The target is UPF0301 protein RS24_01332, from Alphaproteobacteria.

Target sequence: MSLMNENLSGQMLLAMPGIGDPRFDRSVVYIFEHGPEGAMGFVVNQPAEDVTLNDILESLDLPISDNGDRMKAYLGGPVETGRGFVLHTSDYTASTTSLGNNHRIALTATLEIMEVLGKHGAPDRSLLFLGYAGWDAGQLDAELHENAWLACEADLDLIFSIDPEKKYPAAMARIGIDLGKLSADQGQA

Starting minibinder sequence: SEENLELSAEQLIEYLRAFRDESVTDEEEKEAIQDLIEYIEDESPDFITLSEFREELKKYDIKNPLFLFFFIKHKYKQQAEEQNQ

Predicted starting complex, target first:
Amino acid sequence: MSLMNENLSGQMLLAMPGIGDPRFDRSVVYIFEHGPEGAMGFVVNQPAEDVTLNDILESLDLPISDNGDRMKAYLGGPVETGRGFVLHTSDYTASTTSLGNNHRIALTATLEIMEVLGKHGAPDRSLLFLGYAGWDAGQLDAELHENAWLACEADLDLIFSIDPEKKYPAAMARIGIDLGKLSADQGQA
Amino acid sequence: SEENLELSAEQLIEYLRAFRDESVTDEEEKEAIQDLIEYIEDESPDFITLSEFREELKKYDIKNPLFLFFFIKHKYKQQAEEQNQ
Repeated sequence: MSLMNENLSGQMLLAMPGIGDPRFDRSVVYIFEHGPEGAMGFVVNQPAEDVTLNDILESLDLPISDNGDRMKAYLGGPVETGRGFVLHTSDYTASTTSLGNNHRIALTATLEIMEVLGKHGAPDRSLLFLGYAGWDAGQLDAELHENAWLACEADLDLIFSIDPEKKYPAAMARIGIDLGKLSADQGQA
Repeated sequence: SEENLELSAEQLIEYLRAFRDESVTDEEEKEAIQDLIEYIEDESPDFITLSEFREELKKYDIKNPLFLFFFIKHKYKQQAEEQNQ
């Protein structure tokens, strides 16, 4: 039962029905890093209620932006929920930017990118997260073995452009999964 | 394979300083990272493998060691890709 060699870095995870944790019900997770040490990812379809870029900028004592009230933050996961993380297209780089495996998506968590998001020089596409989803060593592999998640390839529109409530059904459709048939075949809730 | 990727001490210190200065707001976490930097400076190794870094990192009281570790791991991988040019 070794799924150790299946590296999910740069892929999406789709929560199976009956995952049990309501925070992840029907979630779509982008996995930024998956390896022997664990995994780190972001839930891309759960906007935070009433939290915008300008709310975060004000909390950091940084100047707000004209468009910052329109950019909602997302609940990326339960780890470090008071910290901002930005997934973005790789047309923005800073010394502390981490490029993803496919070099199209990057992760930056600096104060500087927060200021840039509302201004000229912002990456073409971005999502602002509070917190991230973290897995200890072996934990994600075990959850995959227990059929808690389905994997699919990442897509820029799926991550950045599709309305959050439409991301889960869109991702399922892309891998050919009929949600009605899926619940009957899994047998677990 | 990834466990044997190397960075020079100078490169690793540079990345740790950038993380501390640009990505950390908590002063106690900054001090823990600074202590790690000073350890590496005092030991003055030519190169540090990813596995050596992971084990050394565990010795410091860093609030978010997974994020720091993955940030540094990406720098190890980036350097390895550049060296294959």

All structures and binding outcomes here come from computation rather than experiment.

Q: How does Asn64Met affect the binder compared with the starting design?

A: It probably matches the start in predicted binding. Asn64, in a binder loop, hydrogen-bonds to the target's Glu80 and Tyr132, while methionine finds no lasting partner. Those bonds therefore seem to contribute little. The starting design remains the current lead.

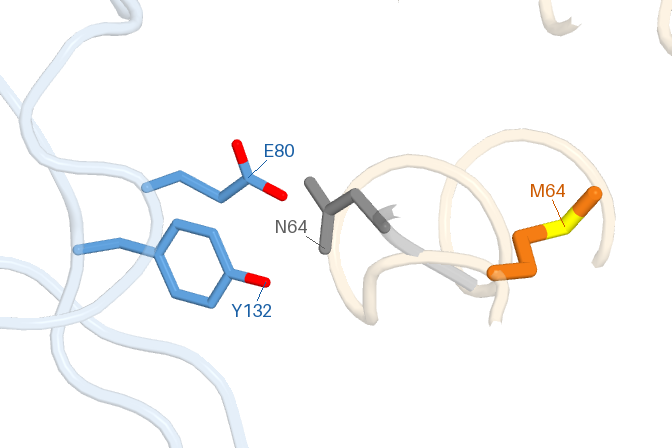
Asn64Met is shown with the old side chain in gray, the new one in orange, and the target's Glu80 and Tyr132 in blue. Here and below, any dashes link polar atoms that lie close in one sampled model; only those that persist from model to model count as bonds in the text.

Q: Do Pro45Glu, Asn64Asp and Phe67Leu together strengthen binding?

A: No, predicted binding stays about the same. Binder loop position 45 has no steady target contact in either form. Asp64 keeps the hydrogen bond to the target's Tyr132 but brings a negative charge near its Glu80. In helix 4, Leu67 still rests against the target's Met40, Arg83 and Phe85, though it no longer reaches Ala109. The mutant is set aside.

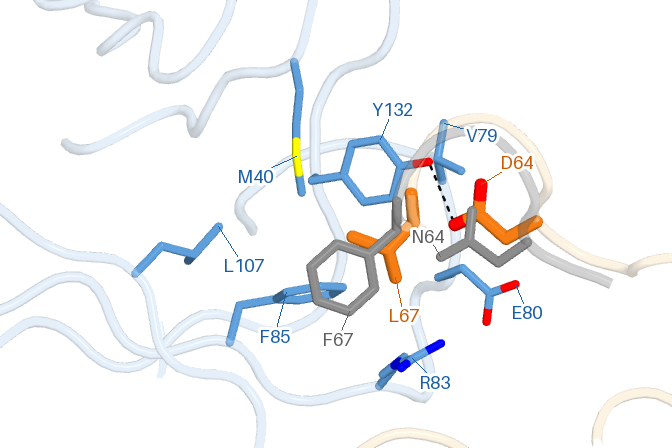
Phe67Leu and Asn64Asp are shown with target residues including Met40, Glu80, Arg83, Phe85 and Tyr132.

Q: If I introduce Leu66Arg and Phe69Tyr, does binding go down?

A: No, it is predicted to go up. Both sit in binder helix 4. Where Leu66 only grazes the target, arginine lies against its Tyr132 and Gly134, hydrogen-bonds to its Trp135 backbone and forms a salt bridge with its Asp136. Tyr69 keeps the ring's contact with the target's Glu37 and adds a hydrogen bond. Both changes plausibly suit this acidic surface, and the pair is carried forward.

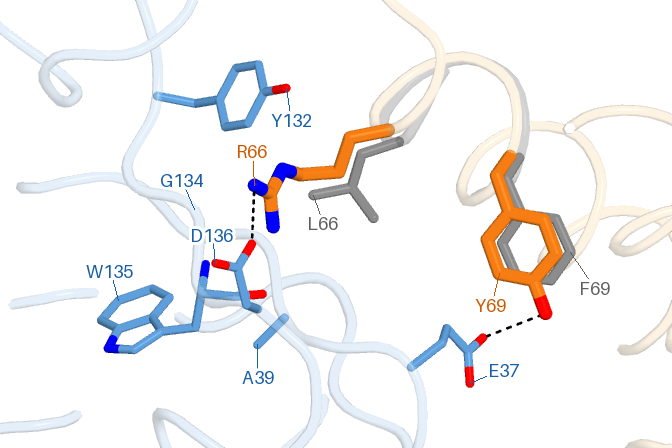
Leu66Arg and Phe69Tyr appear with target residues including Glu37, Tyr132, Trp135 and Asp136.

Q: How does Glu81Asp compare with the current lead?

A: It is predicted to underperform. Glu81, in binder helix 4, hydrogen-bonds to the target's His103, and aspartate loses that contact. With the same charge but one carbon fewer, it probably lacks the reach. Glu81 stays.

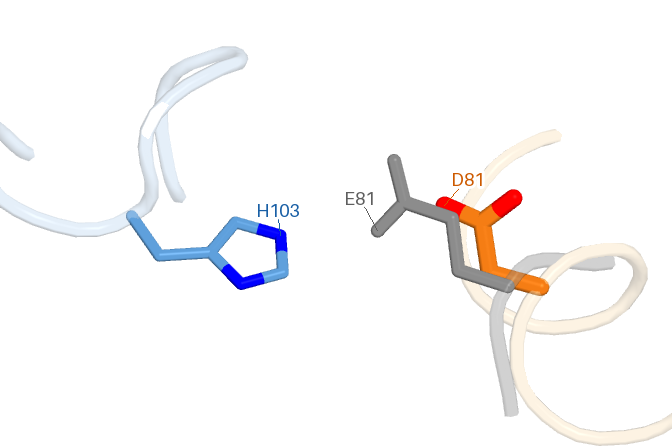
Glu81Asp is shown with the target's His103.

Q: Does combining Phe70Ser, Phe71Leu and Glu81Asp strengthen binding?

A: No, predicted binding gets far weaker, and the mutant cannot be placed reliably on the target. In the current lead, Phe70 spreads over the target's Glu33 and its stretch from Glu37 to Met40, Phe71 rests on the target's Thr96, and Glu81 bonds to its His103. Removing both rings from helix 4 may cost much of its packing, but neither is tested alone. None of these mutations is kept.

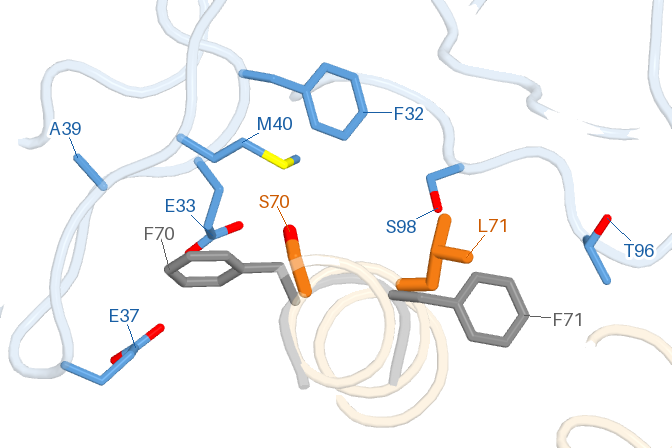
Phe70Ser and Phe71Leu are shown with target residues including Glu33, Glu37, Met40 and Thr96.

Q: If I introduce Arg66Leu, does binding go down?

A: Yes, predicted binding drops sharply, and no dependable bound arrangement emerges. Restoring leucine removes the side chain that pairs with the target's Asp136 and lies along its Tyr132 and Gly134. Since the binder still has Tyr69, this suggests that arginine matters greatly to the earlier pair. Arg66 stays.

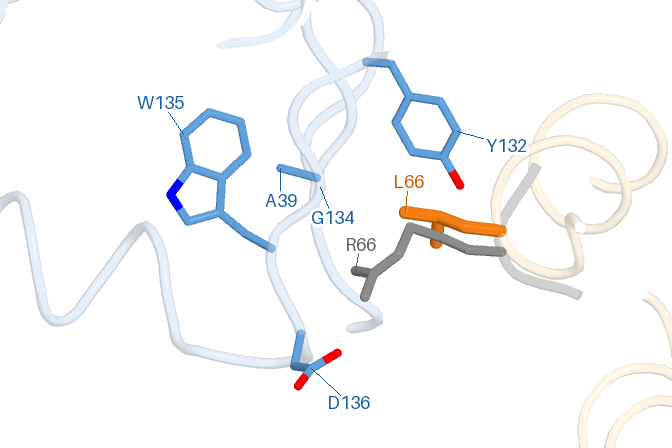
Arg66Leu appears with target residues including Tyr132, Gly134, Trp135 and Asp136.

Q: How does His74Ser affect the binder compared with the current lead?

A: It is predicted to outperform it. Both side chains touch the target's Ser98 from helix 4, and the differences lie elsewhere. Binder Phe67 reaches target Leu107 and binder Lys77 hydrogen-bonds to target Asn101, while binder Arg66 loses its bond to the target's Trp135 backbone. A smaller residue may let the helix settle differently. This mutant becomes the current lead.

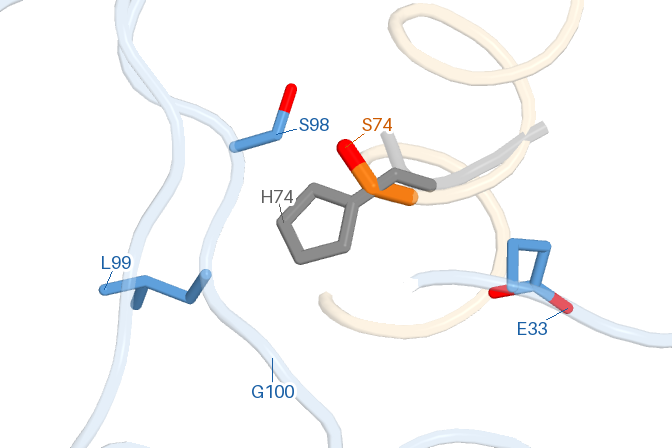
His74Ser is shown with the target's Glu33, Ser98, Leu99 and Gly100.

Q: Does Tyr69Leu strengthen binding?

A: No, modelled binding gets much weaker, and the binder's placement becomes uncertain. Tyr69 lies against the target's Glu37 and hydrogen-bonds to it. Leucine has neither the broad ring nor the hydroxyl, and either loss could matter. Tyr69 is retained.

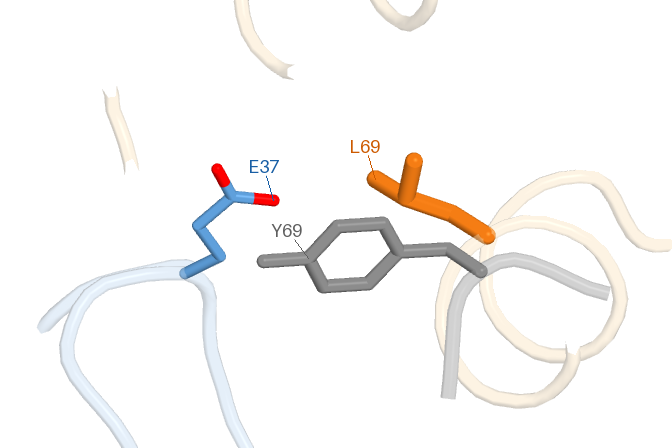
Tyr69Leu is shown with the target's Glu37.

Q: So if I introduce Ala18Glu, does binding go down?

A: Yes, it is predicted to fall steeply, with no trustworthy model of the complex. Ala18, in binder helix 1, just brushes the target's Ser95 and Thr96. Such light contact does not explain the loss, though there may be no room for a longer, charged side chain. Ala18 stays.

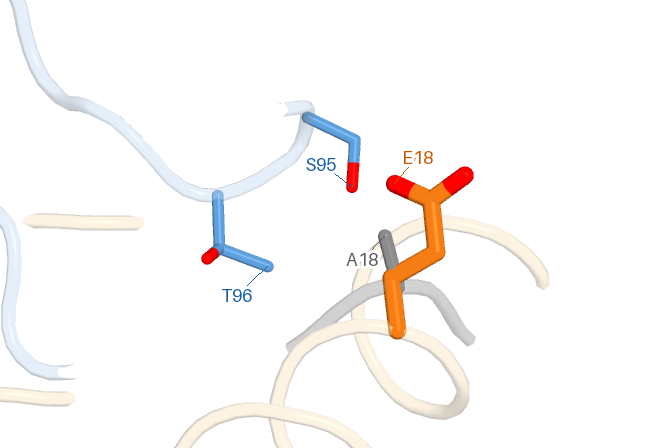
Ala18Glu appears with the target's Ser95 and Thr96.

Q: How does Phe67His fare against the current lead?

A: It is predicted to do better. Phe67 touches the target's Met40, Arg83, Phe85, Leu107 and Ala109, whereas histidine keeps only Met40 and Phe85. The contacts do not account for the gain; perhaps a smaller, more polar ring suits this partly polar patch. His67 is carried forward.

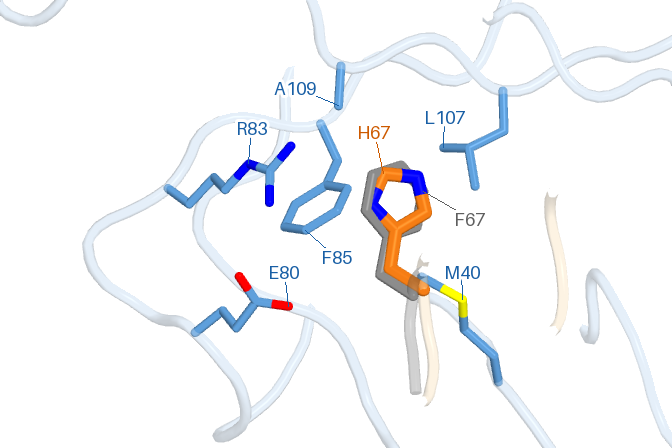
Phe67His is shown with target residues including Met40, Arg83, Phe85, Leu107 and Ala109.

Q: Do Glu2Lys and Gln78Ser strengthen binding?

A: No, predicted binding is far weaker. Glu2, in a binder loop, sits near the like-charged target Glu33, and Gln78 in helix 4 skims target Leu99. Neither replacement holds a contact, and binder Glu29 now lies close to target Glu80. That repulsion may hurt, but the contacts leave so large a loss unexplained. Both mutations are discarded.

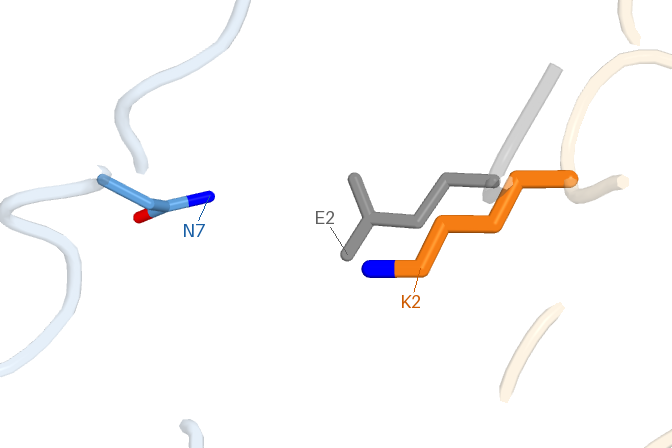
Glu2Lys is shown with the target's Asn7.

Q: If I introduce Ser23Phe, Asn64Asp and His67Leu, does binding go down?

A: Yes, computed binding drops a long way. In binder helix 1, Phe23 keeps serine's backbone hydrogen bond to target Arg83 and adds packing against the target's Arg83, Thr96 and Ala109. Asp64 trades a hydrogen bond to target Glu80 for one to target Tyr132, and Leu67 keeps histidine's partners. Meanwhile, binder Glu22 loses its bonds to the target's Ser95 and Thr96 and nears its Glu112, and binder Tyr69 loses its bond to target Glu37. No single cause can be picked out, and the current lead stands.

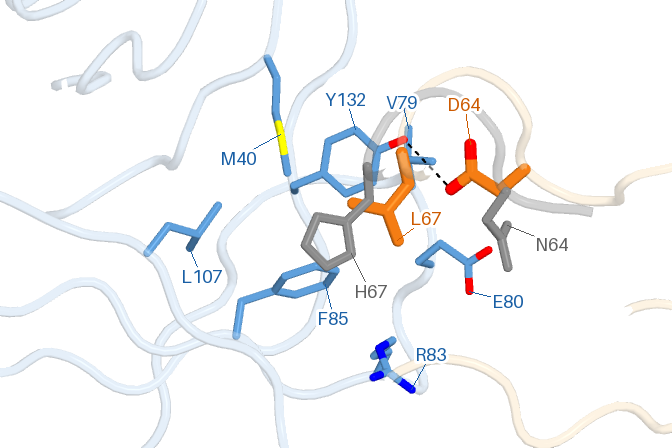
His67Leu and Asn64Asp appear with target residues including Met40, Glu80, Phe85 and Tyr132.

Q: How does Ser23Ile compare with the current lead?

A: It is expected to bind better. Isoleucine gives up the backbone hydrogen bond to target Arg83 and nestles against the target's Arg83, Ala109 and Thr110. Binder His67 gains a hydrogen bond to that arginine, while binder Glu22 again loses its bonds to the target's Ser95 and Thr96, which suggests they are dispensable. The new packing plausibly outweighs the losses. This mutant becomes the current lead.

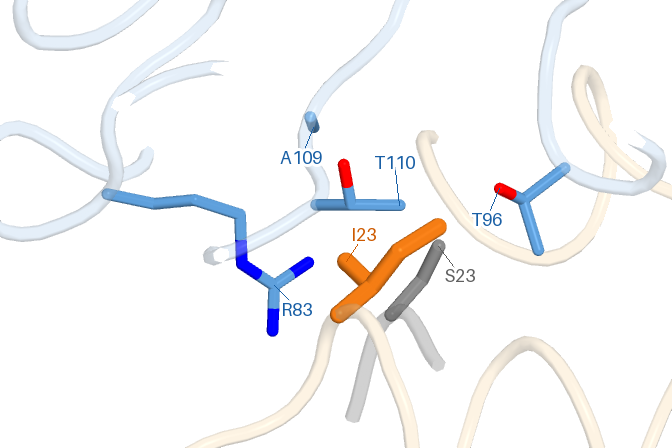
Ser23Ile is shown with the target's Arg83, Thr96, Ala109 and Thr110.

Q: Do Ile23Asn, Arg66Gln and Tyr69Lys strengthen binding?

A: No, predicted binding gets weaker. Asn23 replaces isoleucine's packing with hydrogen bonds to the target's Arg83 and Thr96. Gln66 bonds to target Tyr132 but, being neutral, loses the salt bridge to target Asp136. Lys69 still touches target Glu37 and bonds to its backbone. The new polar contacts apparently fail to repay what is lost, and the mutant is dropped.

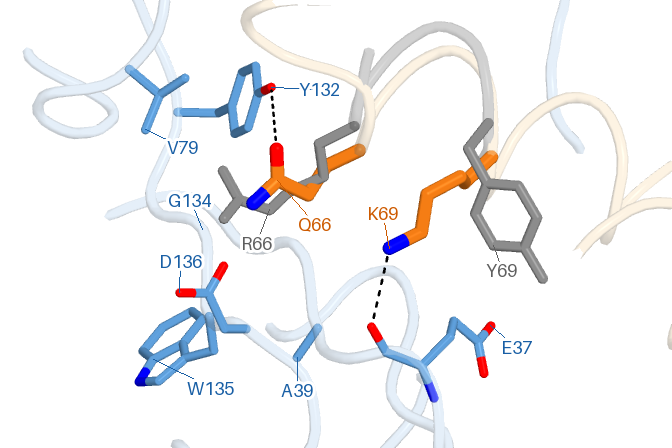
Arg66Gln and Tyr69Lys are shown with target residues including Glu37, Tyr132 and Asp136.

Q: If I introduce Asn64Asp, Lys73Leu and Lys77Arg, does binding go down?

A: No, it is predicted to rise. Asp64 loses asparagine's bond to target Glu80 and sits near that like charge, but gains a salt bridge to target Arg83 and a hydrogen bond to target Tyr132. In helix 4, Leu73 gives up salt bridges to the target's Glu33 and Glu37 while still touching Glu33, and Arg77 preserves lysine's bridge to that residue. Target Glu37 now pairs with Arg54 of binder helix 3, and loses its hydrogen bond to binder Tyr69 and its contact with binder Phe70. The rearranged charge pairs may explain the gain, which belongs to the set as a whole. All three mutations are kept.

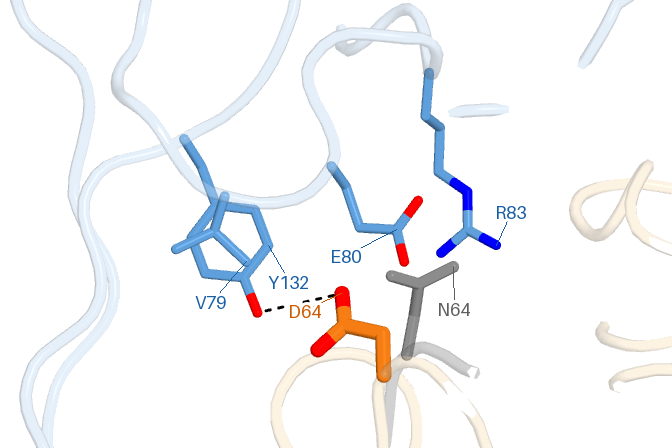
Asn64Asp appears with the target's Val79, Glu80, Arg83 and Tyr132.

This mutant is the best design overall, with a confidently modelled interface and far better predicted binding than the start. It carries Ser23Ile, Asn64Asp, Leu66Arg, Phe67His, Phe69Tyr, Lys73Leu, His74Ser and Lys77Arg.

Final sequence: SEENLELSAEQLIEYLRAFRDEIVTDEEEKEAIQDLIEYIEDESPDFITLSEFREELKKYDIKDPRHLYFFILSKYRQQAEEQNQ

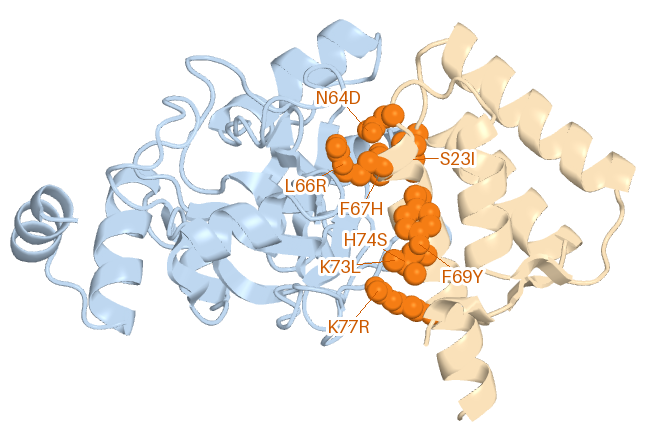
The final complex is shown with the target in pale blue, the binder in pale orange, and side chains that differ from the start as orange spheres.

Against this target, the predictions favor an interface carried mainly by binder helix 4. They favor arginine at 66 facing target Asp136, tyrosine at 69 against target Glu37, histidine at 67 on the target's Met40 and Phe85, a small serine at 74, and a glutamate at 81 long enough to reach target His103. From helix 1, a branched, nonpolar isoleucine at 23 adds useful packing. The binder's rings at 70 and 71 and its positive charge at 77 look worth keeping, though none is tested alone, while its position 64 tolerates several side chains.

The predictions argue against leucine at binder positions 66 or 69, glutamate at 18, aspartate at 81, and Glu2Lys combined with Gln78Ser. They also discourage simply adding contacts, since the size and charge of each side chain appear to matter more than how many neighbors it touches.